# A nanobody against transthyretin-like protein 1

The nanobody covered a patch of strands and loops on transthyretin-like protein 1 from *Caenorhabditis elegans*, where hydrophobic side chains lay among charged ones. All structures and outcomes described here were computed, and none was confirmed by experiment.

Target sequence: GKIGRLQSVAVSGQLNCLGKPAVGVRIDLMESDNNGEETGIIDDNDFMGYTYTDSAGFFNMSGSEVEISGIEPYVNIFHKCNDGLSPCQRQLRVDIPKSATASGPAPNETFSIGTLELSSRKVIGERRSCAYRNLTQTS

Starting nanobody: QLQLVESGGGLVQAGGSMRLSCAASGSISGRAYGWHRQAPGKQRELVAAIFDGSTYYDDSVKGRFTISRDNTKNTVYLQMNSLKVEDTAVYYCARIFYYGPNDSHYWGQGTQVTVSS

Residues are numbered sequentially along each chain, without an antibody numbering scheme. At the start, the binder's CDR1 and CDR3 loops met the target strand carrying R93, V94 and D95. CDR2 lay against the target loop from R121 to E126.

## CDR1 and CDR2 across the strand and loop

Variant 1 combined the binder swaps R31->E and F51->K, and predicted affinity fell sharply. R31 had formed a salt bridge with target D95, while F51 had rested against target I124, G125 and E126. The variant could not be placed reliably. An acid facing an acid and a charge on a hydrophobic patch were both plausible causes.

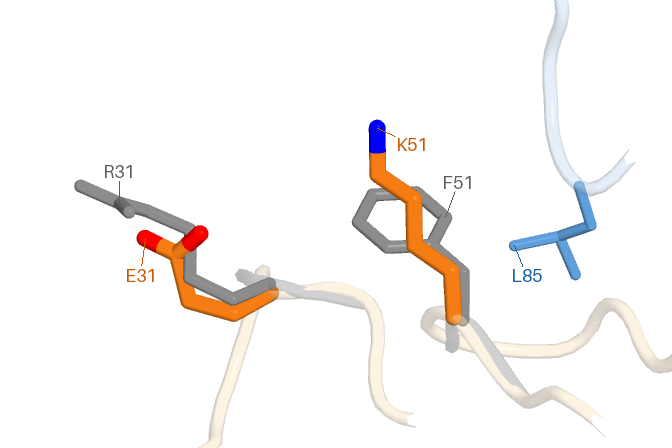
R31->E and F51->K near target L85, with the old binder laid onto the new pose, old side chains in gray, new ones in orange and the target in blue. Throughout, dashed lines are the polar contacts of just the one model drawn; the discussion ignores those that don't recur across predictions.

Variant 2, with A32->P and F51->A, was predicted to strengthen binding greatly. A32 had made no steady contact, whereas P32 grazed target I124. A51 kept only I124 of the phenylalanine's partners, and binder S54 gained a hydrogen bond to the backbone of target G125. Removing the ring may have let CDR2 settle closer, and proline may have stiffened CDR1. Both swaps were carried forward in the best design so far.

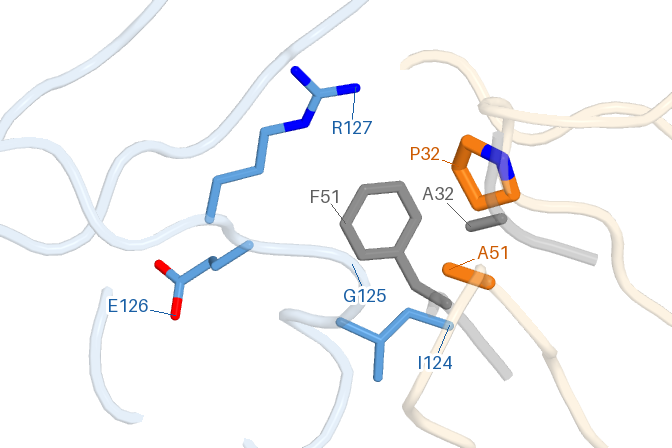
F51->A and A32->P beside target I124, G125, E126 and R127.

Variant 3 introduced R31->Y and H105->Y, with a steep fall in predicted affinity. R31 had lain against target R93 while pairing with D95, and H105 had touched target P97. No dependable pose emerged, so the lost salt bridge was only a possible explanation.

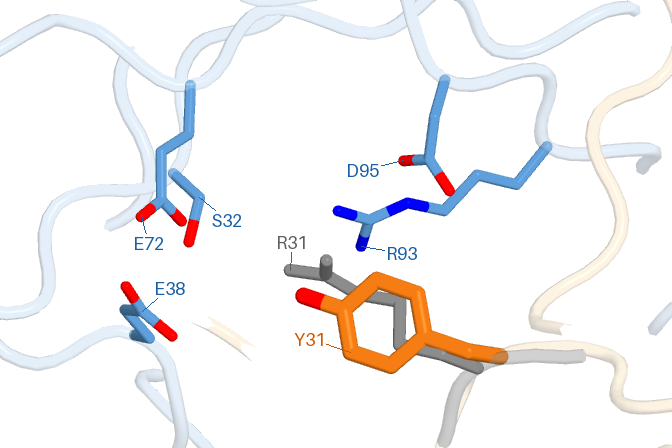
R31->Y with target S32, E38, E72, R93 and D95.

Y56->Q and Y57->E, in variant 4, were predicted to weaken binding severely. Y56 had packed against target R121 and K122, and the backbone of Y57 had hydrogen-bonded to R121. The new arrangement was uncertain, but glutamine may have been a poor substitute for a ring that supported those long side chains.

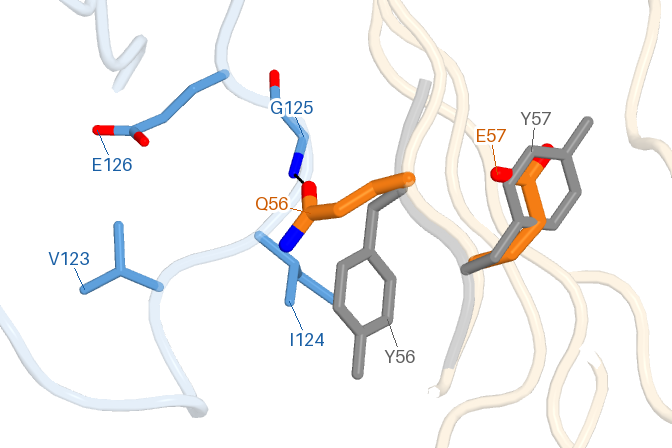
Y56->Q and Y57->E near target V123 to E126, with the old binder laid onto the new pose.

## CDR3 and the contacts around target D95

Variant 5 carried F97->T and Y99->G, and predicted affinity hardly moved. T97 kept the backbone-to-backbone hydrogen bond with target D95, which needs no aromatic ring, but lost target P97. Y99 had contacted target L92, L116 and K122 to I124, whereas glycine only brushed V94, F111 and I113.

The pose shifted, binder R95 formed a salt bridge with target D95, and binder Q1 hydrogen-bonded to target E72 and K98. These gains may have offset the losses, which included the hydrogen bond from binder S54. Neither swap was kept.

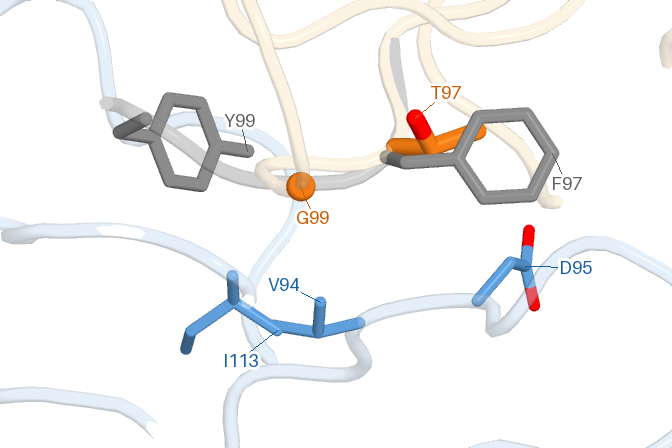
Y99->G and F97->T near target V94, D95 and I113, with the old binder laid onto the new pose.

With R31->Y and S54->T in variant 6, predicted affinity dropped steeply. R31 had paired with target D95, and S54 had touched target I124 and bonded to the G125 backbone. The model gave no trustworthy placement from which to judge either replacement.

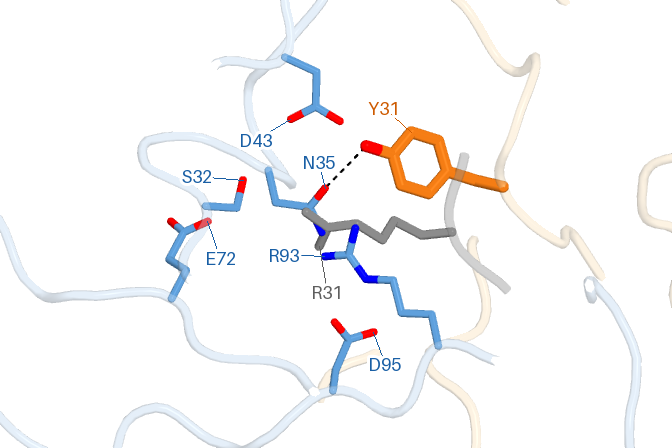
R31->Y with target S32, N35, D43, E72, R93 and D95.

The single swap S27->K, variant 7, was predicted to strengthen binding slightly. Serine had grazed target E38, and lysine grazed E37, perhaps favored by these acidic neighbors. As the pose shifted, binder R95 gained a salt bridge with target D95, although binder F97 lost its backbone bond to that residue. This became the best design so far.

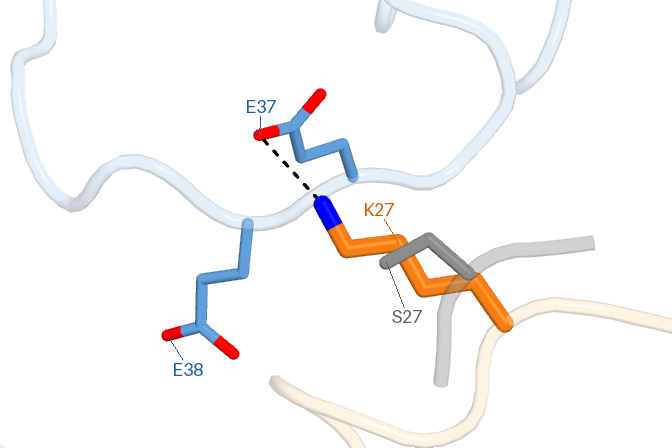
S27->K beside target E37 and E38.

Variant 8 combined the reversal K27->S with D103->G, and predicted affinity rose. S27 made no steady target contact, nor did position 103 before or after the swap. The pose moved again, and binder F97 regained its backbone bond to target D95 and packed against target I96 and P97.

Only D103->G distinguished this sequence from variant 2, so its benefit appeared to be indirect, perhaps through a more flexible CDR3 or the removal of a negative charge. The best design so far now carried P32, A51 and G103.

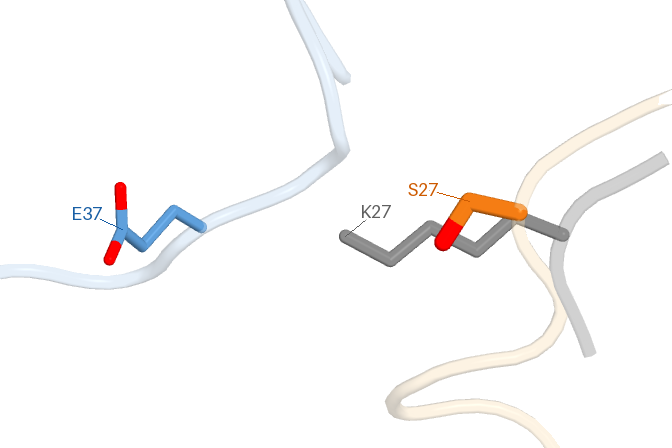
K27->S beside target E37.

In variant 9, R31->E and F97->T were predicted to weaken binding greatly. Both original residues had held target D95, and the variant had no reliable pose. Because T97 had been tolerated in variant 5, repulsion between E31 and target D95 was the likelier cause, though it was not isolated.

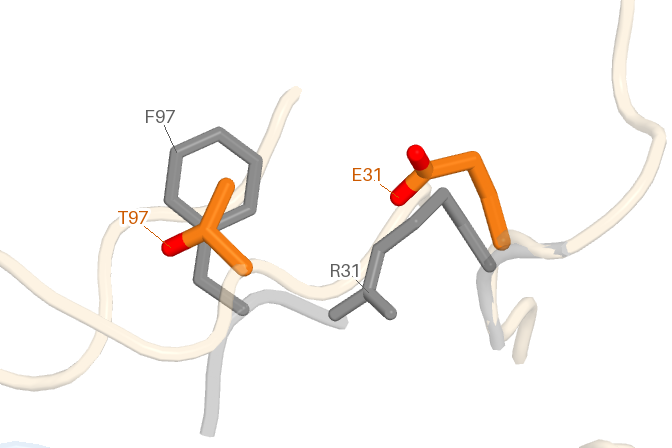
F97->T and R31->E, with the old binder laid onto the new pose and no target residue close enough to draw.

## The side chains around target I124

A51->V, variant 10, left predicted affinity about level and was not adopted. Valine packed against target I124 as alanine had, suggesting room for a modestly larger side chain. Binder S54 lost its bond to target G125, while binder Y99 traded contact with target L116 for V123 and gained a bond to the K122 backbone.

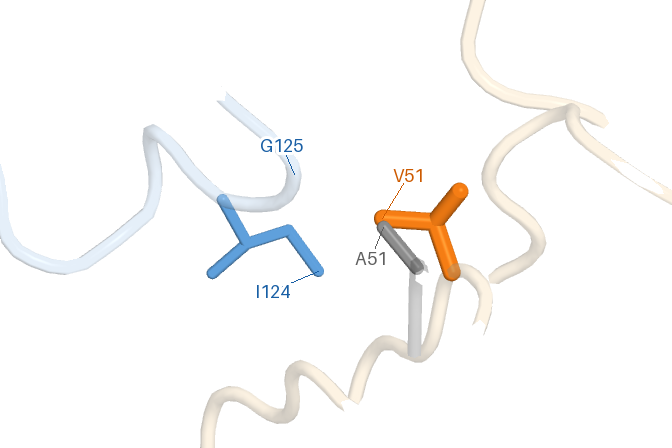
A51->V beside target I124 and G125.

Variant 11 brought in I50->W and S54->F, and predicted affinity fell a long way. I50 had skimmed target I124, but tryptophan found no steady partner. F54 gave up serine's bond to target G125 and lay against I124, while binder A51 lost that contact and binder L46 lost target K122. The added bulk probably disturbed the seating of CDR2.

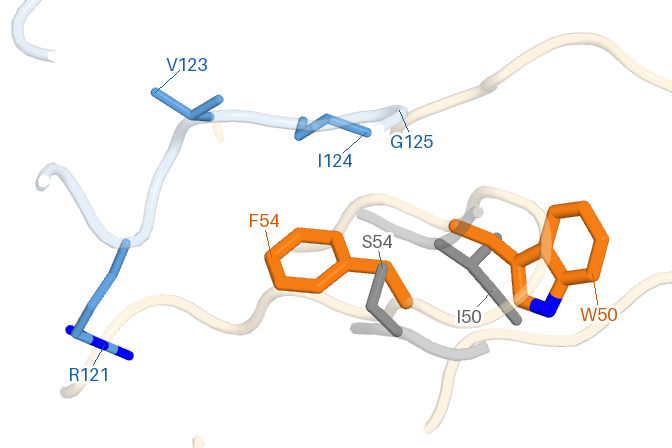
S54->F and I50->W with target R121, V123, I124 and G125.

P32->A and A51->F restored two starting residues in variant 12 and were predicted to weaken binding markedly. P32 had packed against target I124, which alanine scarcely reached. F51 again spread across target I124, G125 and E126, but binder S54 and Y57 lost their hydrogen bonds to target G125 and R121, respectively. As in variant 2, the ring's wider reach seemed to come at its neighbors' expense.

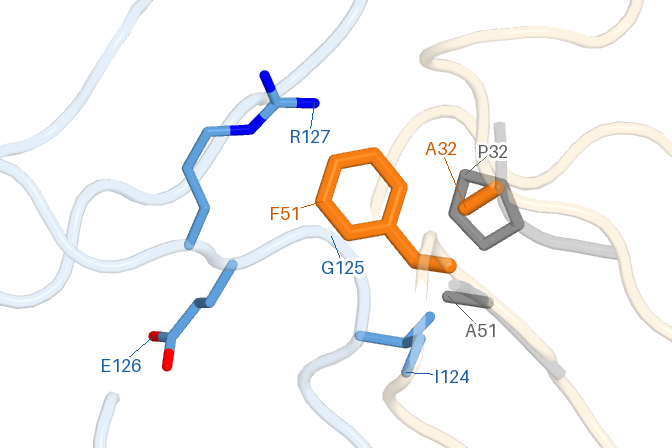
A51->F and P32->A beside target I124 to R127.

## Polar contacts in CDR1 and CDR2

Variant 13 applied R31->Y and S54->T to the design containing G103, and predicted affinity fell. T54 preserved the bond to target G125, whereas Y31 rested on target D95 without arginine's charge pairing. This suggested that position 31 was responsible, although binder Y98 also lost contact with target V94.

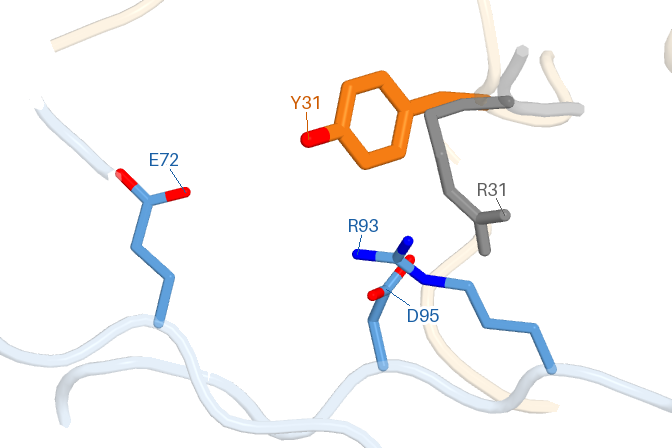
R31->Y with target E72, R93 and D95.

Pairing R31->Y with P32->A in variant 14 lowered predicted affinity slightly. Y31 left target R93 and D95 to pack and hydrogen-bond at target N35 and G36, and A32 lost proline's contact with target I124. The new bonds may have partly compensated. The mild result also hinted that F51 had been the larger burden in variant 12.

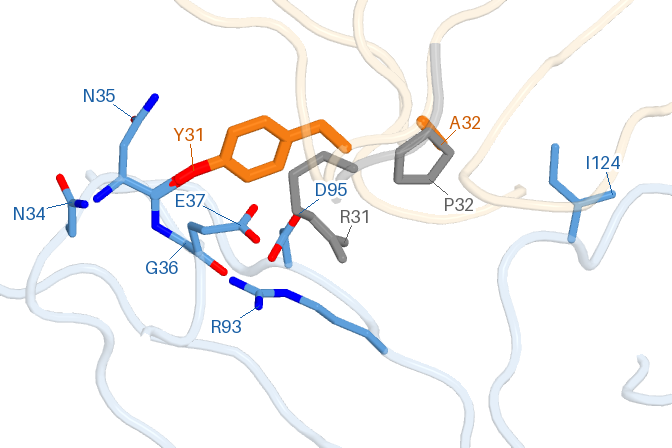
R31->Y and P32->A with target N34 to E37, R93, D95 and I124.

Variant 15, bearing S54->D and Y56->D, was predicted to weaken binding drastically. S54 had bonded to target G125, and Y56 had supported target R121 and K122. Acids might seem suited to those basic residues, yet no credible pose resulted. As in variant 4, losing the aromatic surface may have mattered.

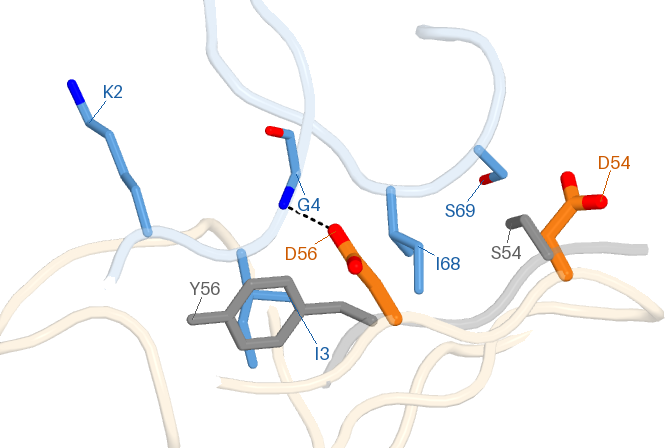
Y56->D and S54->D near target K2, I3, G4, I68 and S69, with the old binder laid onto the new pose.

## The hydrophobic patch at target V94 and I113

With T55->Y and Y98->W in variant 16, predicted affinity was essentially unchanged. Position 55 only brushed target I124 with either side chain. W98 kept tyrosine's packing against target V94, F111 and I113, and added contact with P97 and a hydrogen bond to the I113 backbone. The contacts did not explain why these additions brought no gain, and neither swap was retained.

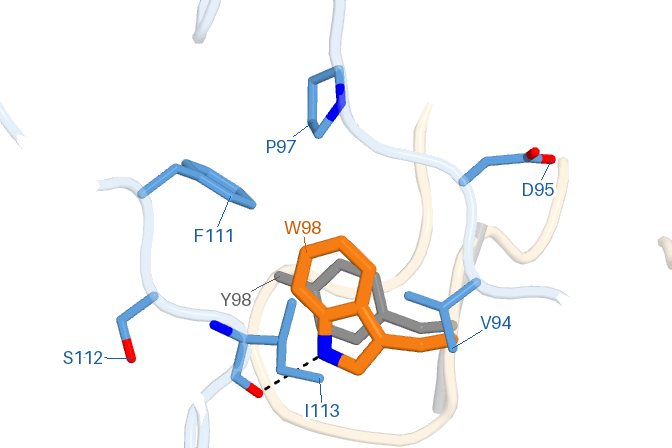
Y98->W with target V94, D95, P97, F111, S112 and I113.

## The whole interface

The best design overall was variant 8, which differed from the start by A32->P, F51->A and D103->G. Its interface was modelled with confidence, and its predicted affinity was far above that of the starting nanobody.

Final nanobody: QLQLVESGGGLVQAGGSMRLSCAASGSISGRPYGWHRQAPGKQRELVAAIADGSTYYDDSVKGRFTISRDNTKNTVYLQMNSLKVEDTAVYYCARIFYYGPNGSHYWGQGTQVTVSS

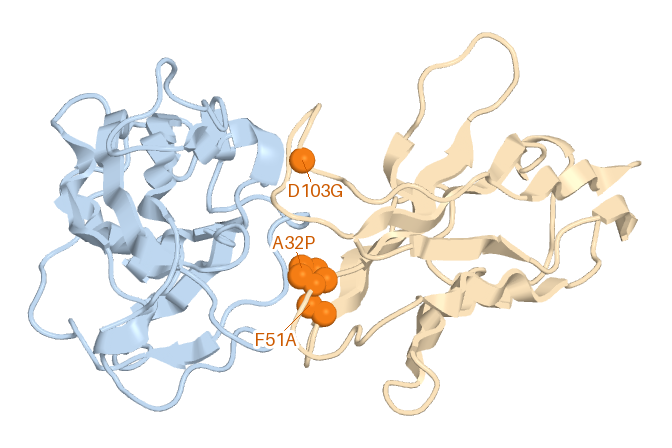
The final complex, with the target in pale blue, the binder in pale orange and the side chains that differ from the start as orange spheres.

The predictions favored a binder that held both the target's D95 strand and its I124 loop. At the strand, binder R31 and R95 supplied positive charge for D95 despite the nearby target R93. Binder position 97 supplied a backbone hydrogen bond, and tyrosine or tryptophan at 98 covered the hydrophobic patch. Glycine was preferred to aspartate at 103, without touching the target.

At the loop, the favored binder had proline at 32, a small hydrophobic residue at 51 and a small hydrogen-bonding residue at 54. Its Y56 lay against target R121 and K122, while its Y57 backbone and D59 also held R121. The changes to avoid, all inferred from paired swaps, were replacing R31 (especially with an acid), placing a large or charged residue at 51, crowding positions 50 and 54, and exchanging the ring at 56 for a polar or acidic side chain.